# Designing a Nanobody Against the C1s CUB Domain

The target is a CUB domain of human C1s, a protease of the classical complement pathway.

Target sequence: CSGDVFTALIGEIASPNYPKPYPENSRCEYQIRLEKGFQVVVTLRREDFDVEAADSAGNCLDSLVFVAGDRQFGPYCGHGFPGPLNIETKSNALDIIFQTDLTGQKKGWKLRYHGD

The site combines target strands around Ile10 and Arg112 with loops around Leu9 and Glu35.

Starting nanobody: QVQLVESGGGLVQAGGSLRLSCAASRSISEYDLMGWYRQAPGKQRELVADILNTDRYGYADSVKGRFTIARDNAKNTAYLQMNSLKPEDTAVYYCNAGSIDNPGDALWGQGTQVTVSS

In silico complex, binder last:
């Protein structure tokens, strides 16, 4: 689940096995790389996200993070996507990082992206 | 029932040119993106170029400067002009159409063979 690079102007990306449970002890990296002049817009519906809930201190044990240069969106976890429906990254390049450490029964996530 | 039909493939010598066309059988107004992919024997299908209904476009690094994508919305047709062809461009070329709202429900053509001889 690492090393995937997406260069199409629209696409769909999902956690491994989605909607079946995602694997434990994993680090998945996905890269969106569009030409200069585009920004990556991520769309993630609440119902398309189920990742192990945060611990009692509020820290995500399994987390989804979007990185656009020095900007970070997330970490995200929990039942239902806690972020906005549309994330405007203001960047033509986006790294998507999904880290897990628990044996979970959660389905993971599915997102769409497009260049704007 | 929208169908995509590729044409313009064939055999060409290295350094030559071909122009591929992808015509939709009906209006594709609900599709935001048309694109060209290619697949050589034993390799994975790869994006060559795509173009939005706003005429903004992108290219794979391997074809930049040699290939040009365009679309004619009135004819529901996308074109791929392929210049300075190399044997490495030999593949089946597929057209597709996709939407921002449903990227997983893309339409695909049946493909057209491009063969570049040395």
């Amino acid at each position: 689940c690492s090393g995937d690079v997406f260069t199409a102007l629209i696409g769909e990306i999902a956690s491994p096995n989605y909607p079946k449970p995602y694997p434990e002890n994993s680090r998945c990296e996905y890269q969106i790389r569009l030409e200069k002049g585009f920004q990556v817009v991520v769309t993630l519906r609440r119902e398309d996200f189920d990742v192990e809930a945060a611990d009692s201190a509020g820290n995500c044990l399994d987390s989804l993070v979007f990185v656009a240069g020095d900007r970070q969106f997330g970490p995200y976890c929990g039942h239902g996507f806690p972020g906005p429906l549309n994330i405007e990254t203001k960047s033509n390049a986006l790294d998507i990082i999904f880290q897990t450490d628990l044996t979970g029964q959660k389905k993971g996530w599915k997102l769409r992206y497009h260049g704007d | 029932q929208v169908q995509l039909v590729e044409s313009g493939g064939g055999l060409v010598q290295a350094g030559g040119s071909l122009r591929l066309s992808c015509a939709a059988s009906r209006s594709i107004s609900e599709y935001d993106l048309m694109g060209w992919y290619r697949q050589a024997p034993g390799k994975q299908r790869e994006l060559v170029a795509d173009i939005l209904n706003t005429d903004r476009y992108g290219y794979a690094d391997s074809v930049k400067g040699r290939f040009t994508i365009a679309r004619d919305n009135a004819k529901n047709t996308a074109y791929l002009q392929m210049n300075s062809l190399k044997p490495e461009d030999t593949a089946v070329y597929y057209c597709n159409a996709g939407s921002i709202d449903n990227p997983g429900d893309a339409l695909w053509g049946q493909g057209t063979q491009v063969t570049v001889s040395s």

Numbering runs sequentially along each chain, not by an antibody scheme. All structures here are computed, so every binding effect is a prediction rather than a measurement. Each mutant is built from, and compared with, the best design so far, called the reference.

## CDR2 at the loops, CDR3 at the strands

Problem: Binder Gly58, in CDR2, only grazes target Leu9 and Glu35. What's the verdict on Gly58 to Gln?

Solution: Favorable: stronger predicted binding, making this mutant the reference. Gln58 packs against both residues and hydrogen-bonds to the target backbone at Thr7 and Glu35. Its amide probably bridges two loops across space that glycine leaves empty.

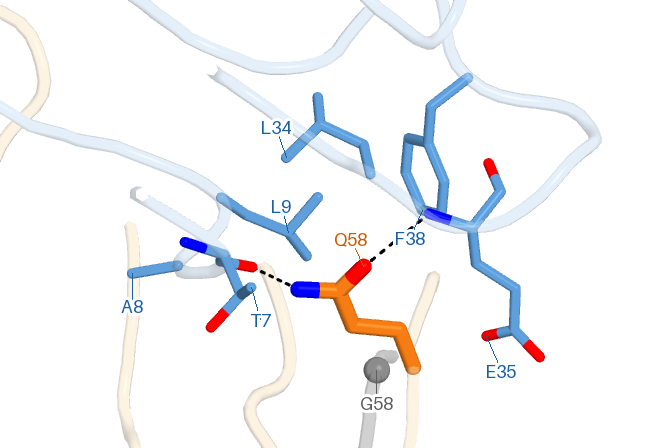
Gly58 to Gln near target Thr7, Leu9 and Glu35, with the old residue gray, the new orange and the target blue. Throughout, dashed lines are the polar contacts of just the one model drawn; the discussion ignores those that don't recur across predictions.

Problem: Binder Pro103, in CDR3, rests on target Gly11, Glu12 and Arg112. Is Pro103 to Phe harmful or helpful?

Solution: Harmful, the prediction suggests. Phe103 meets target Ile10 and Gly11 but gives up Glu12 and Arg112. Proline's compact, rigid ring may fit these strands better.

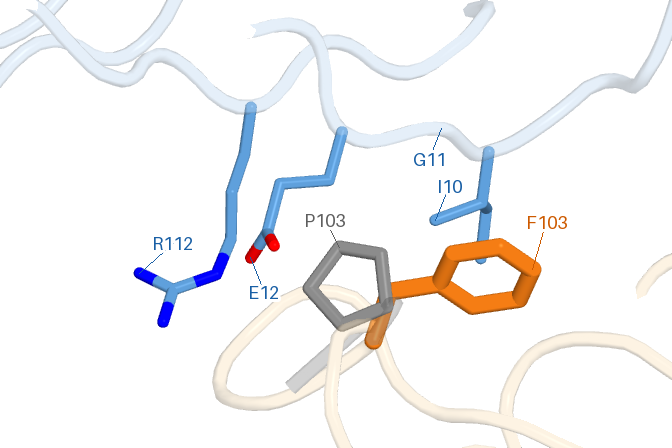
Pro103 to Phe beside target Ile10, Gly11, Glu12 and Arg112.

Problem: Binder Gln58 hydrogen-bonds to target Thr7 and Glu35. Would you estimate that Gln58 to Tyr improves, impairs or maintains binding?

Solution: It likely impairs binding severely, and modelling finds no reliable pose. The bulky ring probably cannot reproduce the amide's bonds to the target backbone.

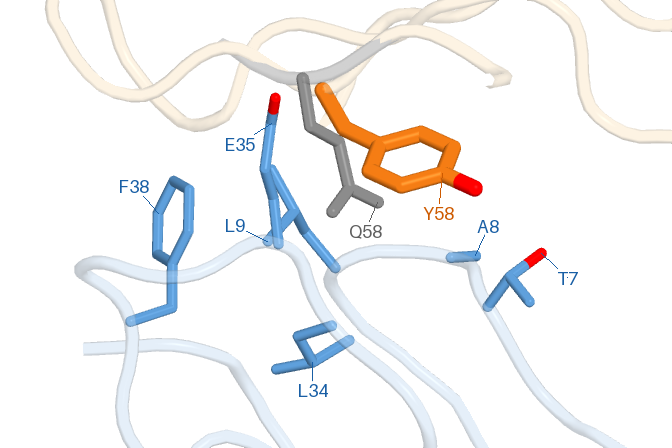
Gln58 to Tyr, overlaid on the reference pose, near target Thr7, Leu9 and Glu35.

Problem: Binder Ile100 touches target Ile10 and His114, while binder Asp101 forms a backbone hydrogen bond and a salt bridge with target Arg112. Is a mutant with Ile100 to Trp and Asp101 to Glu a stronger or weaker binder?

Solution: Neither: it is predicted on par with the reference, which stays. Trp100 spreads over target Ile10, Thr43, Arg112, Tyr113 and His114 and makes a backbone hydrogen bond with Arg112, which Glu101 only brushes. Binder Leu52 also reaches target Ile10. Gains and losses may cancel.

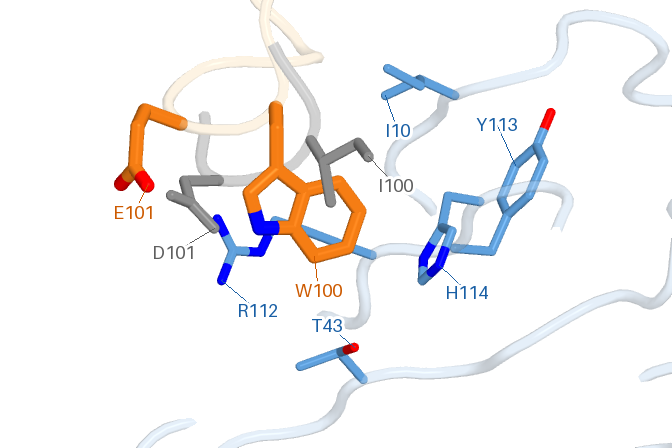
Ile100 to Trp and Asp101 to Glu among target Ile10, Thr43, Arg112, Tyr113 and His114.

## The loops around target Glu35 and Phe38

Problem: Binder Gln58 packs against target Leu9 and Glu35 as well as hydrogen-bonding to the loops. Would Gln58 to Leu be preferred for engaging the target?

Solution: No, the reference is predicted to bind far better. The mutant has no convincing placement. Leucine is similar in size, but its side chain cannot hydrogen-bond, suggesting that filling the space is not enough.

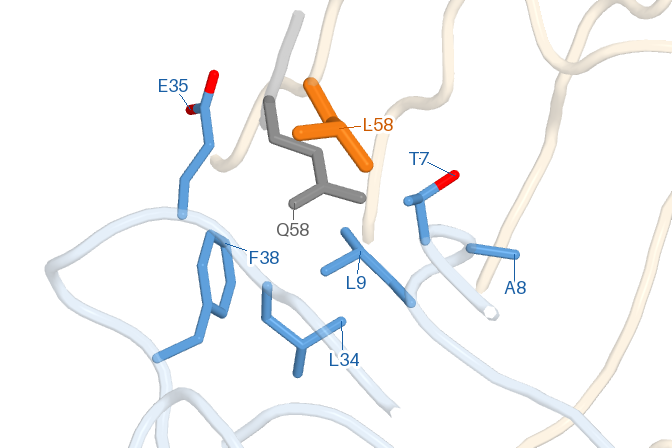
Gln58 to Leu near target Thr7, Leu9 and Glu35.

Problem: Binder Arg56, in CDR2, lies against target Phe38 and hydrogen-bonds to the backbone of target Gly37 and Asp116. If the binder carried Arg56 to Tyr, would binding get stronger?

Solution: No, it is expected to weaken greatly, and no dependable pose emerges. Tyrosine probably lacks the flexible reach and multiple hydrogen-bond donors that suit arginine to backbone carbonyls.

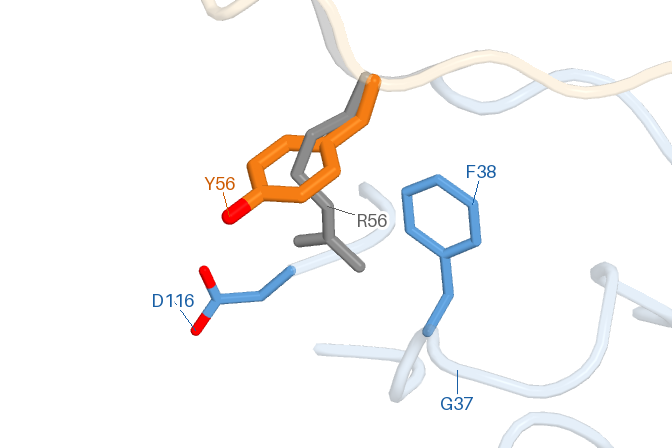
Arg56 to Tyr, overlaid on the reference pose, beside target Gly37, Phe38 and Asp116.

## The surface around target Arg112 and Ile10

Problem: Binder Asp101 pairs with target Arg112. What's the verdict on Asp101 to Glu alone?

Solution: Indifferent: no real change in predicted binding, so aspartate stays. Glu101 keeps both the salt bridge and the backbone hydrogen bond, so either acid seems to serve.

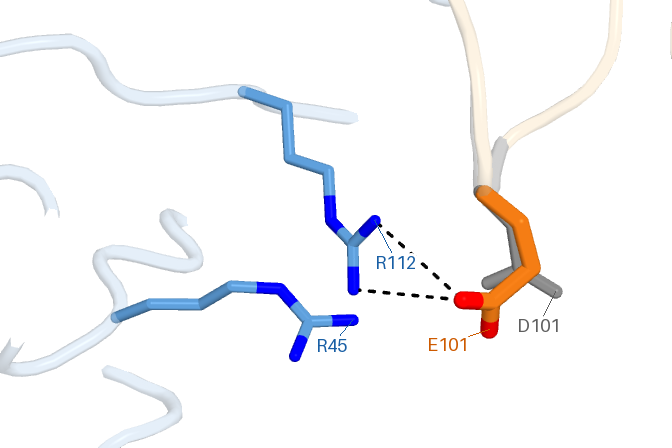
Asp101 to Glu near target Arg45 and Arg112.

Problem: Binder Leu33, in CDR1, sits against target Leu9 and Ile10. Is Leu33 to Ile harmful or helpful?

Solution: Neither, by the prediction, and leucine stays. Ile33 covers the same hydrophobic pair, which apparently tolerates different branching.

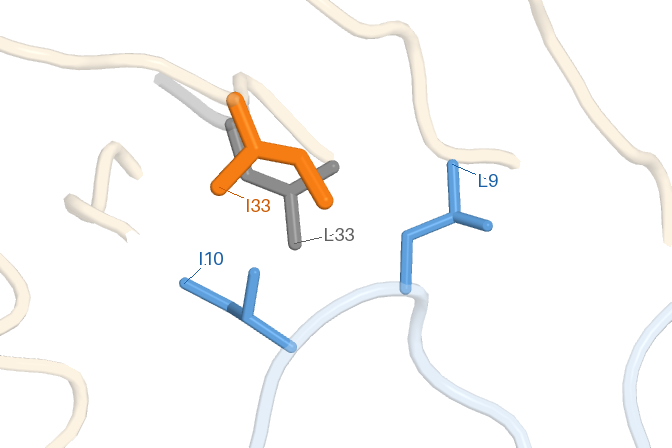
Leu33 to Ile beside target Leu9 and Ile10.

## The interface rim and neighboring loops

Problem: In the reference, binder Tyr59 (CDR2) skims target Glu35, and binder Gly98 (CDR3) skims target Ile10. Do Tyr59 to Lys and Gly98 to Gln together improve, impair or maintain binding?

Solution: They are predicted to maintain it, and neither is kept. Both new residues make the same marginal contacts, which may explain the lack of effect.

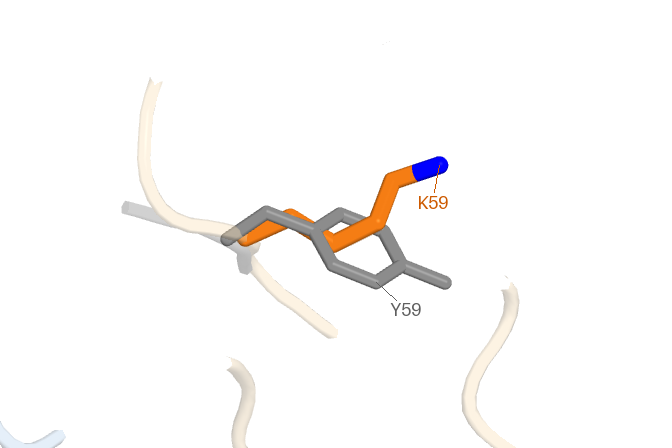
Tyr59 to Lys, with no target residue close enough to draw.

Problem: Binder Gln58 links target Thr7 and Glu35, while binder Gly104, in CDR3, hardly reaches target Glu12. Do Gln58 to Thr and Gly104 to Asp make a stronger or weaker binder?

Solution: Far weaker in the prediction, with no trustworthy pose. Threonine may be too short to span the loops, and aspartate may repel target Glu12, but the two effects cannot be separated.

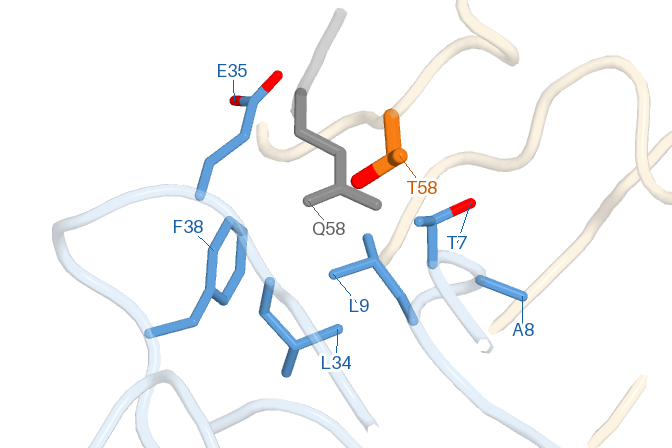
Gln58 to Thr near target Thr7, Leu9 and Glu35.

Problem: Binder Tyr57, in CDR2, lightly touches target Glu35 and Phe38, as binder Gly98 does target Ile10. Would a mutant with Tyr57 to Ser and Gly98 to Ala be preferred over the reference?

Solution: Yes, it is predicted to bind better and becomes the reference, with Gln58 retained. Ser57 and Ala98 touch the same residues just as lightly, so the contacts do not explain the gain, and neither change can take sole credit.

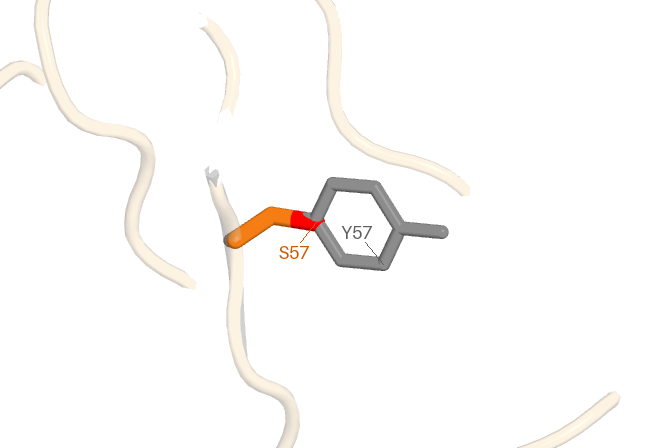
Tyr57 to Ser, with no target residue near enough to show.

## The strands and target Leu9

Problem: Binder Asp50, in CDR2, packs against target Leu9 and hydrogen-bonds to its backbone, while binder Ile100 covers target Ile10 and His114. With Asp50 to Glu and Ile100 to Glu, would binding get stronger?

Solution: No, predicted binding weakens sharply, and the binder's placement becomes uncertain. A longer acid at position 50 may spoil the hydrogen bond, or a charge at 100 may sit poorly against hydrophobic target Ile10. Either or both could be responsible.

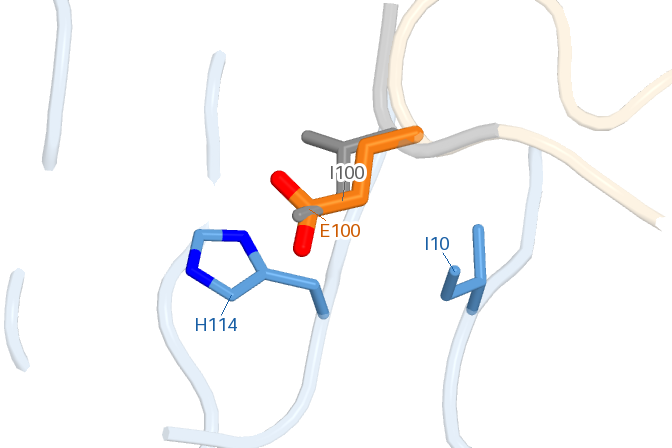
Ile100 to Glu beside target Ile10 and His114.

Problem: In CDR3, binder Ser99 grazes target Ile10, while binder Pro103 nestles against target Ile10, Gly11, Glu12 and Arg112. What's the verdict on Ser99 to Gln with Pro103 to Lys?

Solution: Unfavorable: much weaker predicted binding. The pose shifts, and Lys103 finds no lasting contact. Gln99 gains a backbone hydrogen bond to target Arg112 while binder Asp101 loses its own. Lost proline packing is a plausible cause, consistent with the Phe103 mutant, though Gln99 may contribute.

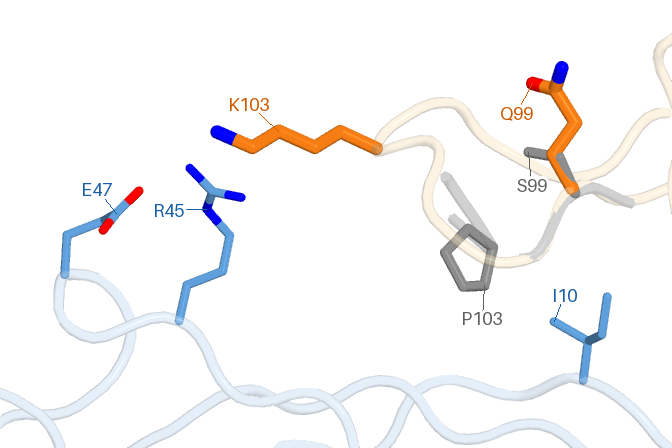
Ser99 to Gln and Pro103 to Lys near target Ile10, Arg45 and Glu47, with the reference overlaid on the mutant's pose.

Problem: Binder Ala98 and Ser99 both make only faint contact with target Ile10. Is Ala98 to Tyr with Ser99 to Gly harmful or helpful?

Solution: Harmful, according to the prediction. Binder Tyr98 and Leu52 gain packing against target Ile10, while Gly99 has no stable contact. Binder Ile100 loses target His114, binder Pro103 loses target Ile10, and binder Asp101 loses its backbone bond to target Arg112. Added bulk, added flexibility or both may unsettle CDR3.

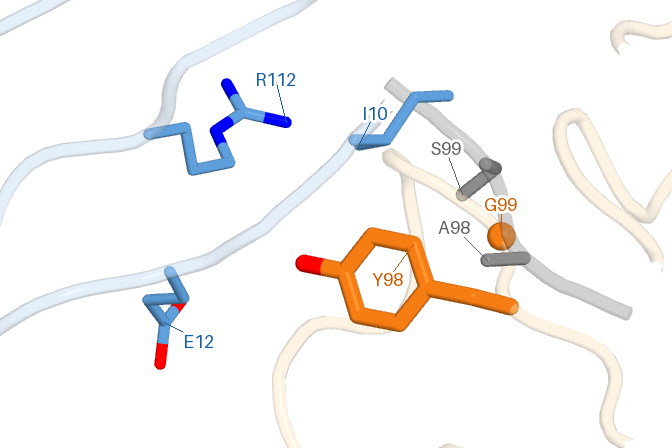
Ala98 to Tyr and Ser99 to Gly near target Ile10, Glu12 and Arg112.

Problem: Binder Leu33 contacts target Leu9 and Ile10. Would you estimate that Leu33 to Met improves, impairs or maintains binding?

Solution: It is expected to maintain binding, leaving the reference unchanged. Met33 keeps target Ile10 but loses Leu9, so partial hydrophobic coverage seems sufficient here.

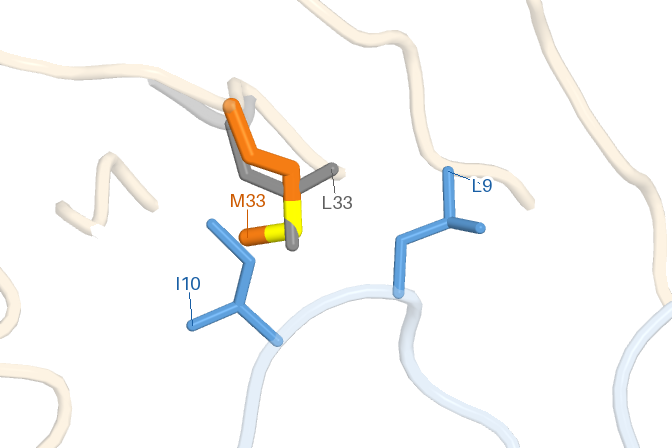
Leu33 to Met beside target Leu9 and Ile10.

Problem: Binder Leu33 meets target Leu9 and Ile10, and binder Ile100 meets target Ile10 and His114. Do Leu33 to Met and Ile100 to Met make a stronger or weaker binder?

Solution: Neither: computed binding is about level, and the reference stands. Here the methionines preserve all those contacts, and binder Leu52 adds one with target Ile10. This patch seems to accept several nonpolar shapes.

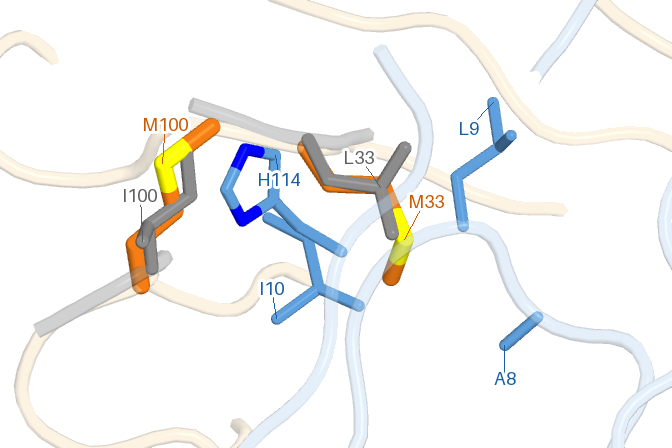
Leu33 to Met and Ile100 to Met near target Ala8, Leu9, Ile10 and His114.

## The whole interface

The best design carries Tyr57 to Ser, Gly58 to Gln and Gly98 to Ala. Its interface is modelled with confidence, and it is predicted to bind far better than the starting nanobody.

Final sequence: QVQLVESGGGLVQAGGSLRLSCAASRSISEYDLMGWYRQAPGKQRELVADILNTDRSQYADSVKGRFTIARDNAKNTAYLQMNSLKPEDTAVYYCNAASIDNPGDALWGQGTQVTVSS

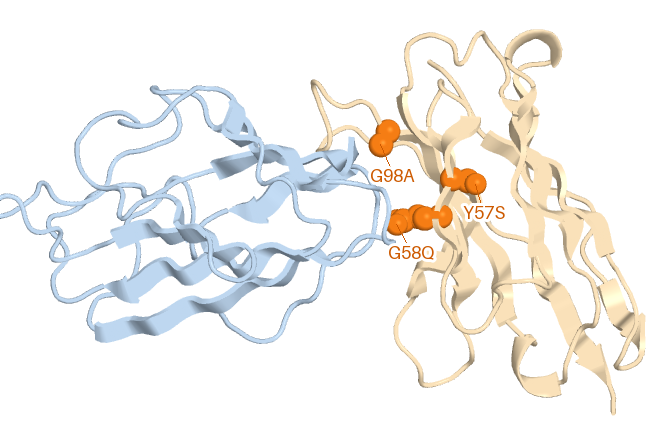
The final complex, with the target pale blue, the binder pale orange and the changed side chains as orange spheres.

At the target's loops, the predictions favor polar side chains that reach the backbone: binder Gln58 to target Thr7 and Glu35, binder Arg56 to target Gly37, and binder Asp50 to target Leu9. Binder Leu47 and Leu52 add packing, and binder Lys64 forms a salt bridge with target Glu35, though these three positions are untested.

Along the strands, the predictions favor proline at binder position 103 and accept various hydrophobic residues at 33 and 100, with either acid at 101. At the rim, they favor the small binder residues Ser57 and Ala98 as a pair.

They argue against replacing binder Gln58, Arg56 or Pro103, against combining Glu50 with Glu100, and against combining Tyr98 with Gly99. Extra packing alone does not assure stronger predicted binding, so preserve the hydrogen bonds to the target's loops and the fit of CDR3 against its strands.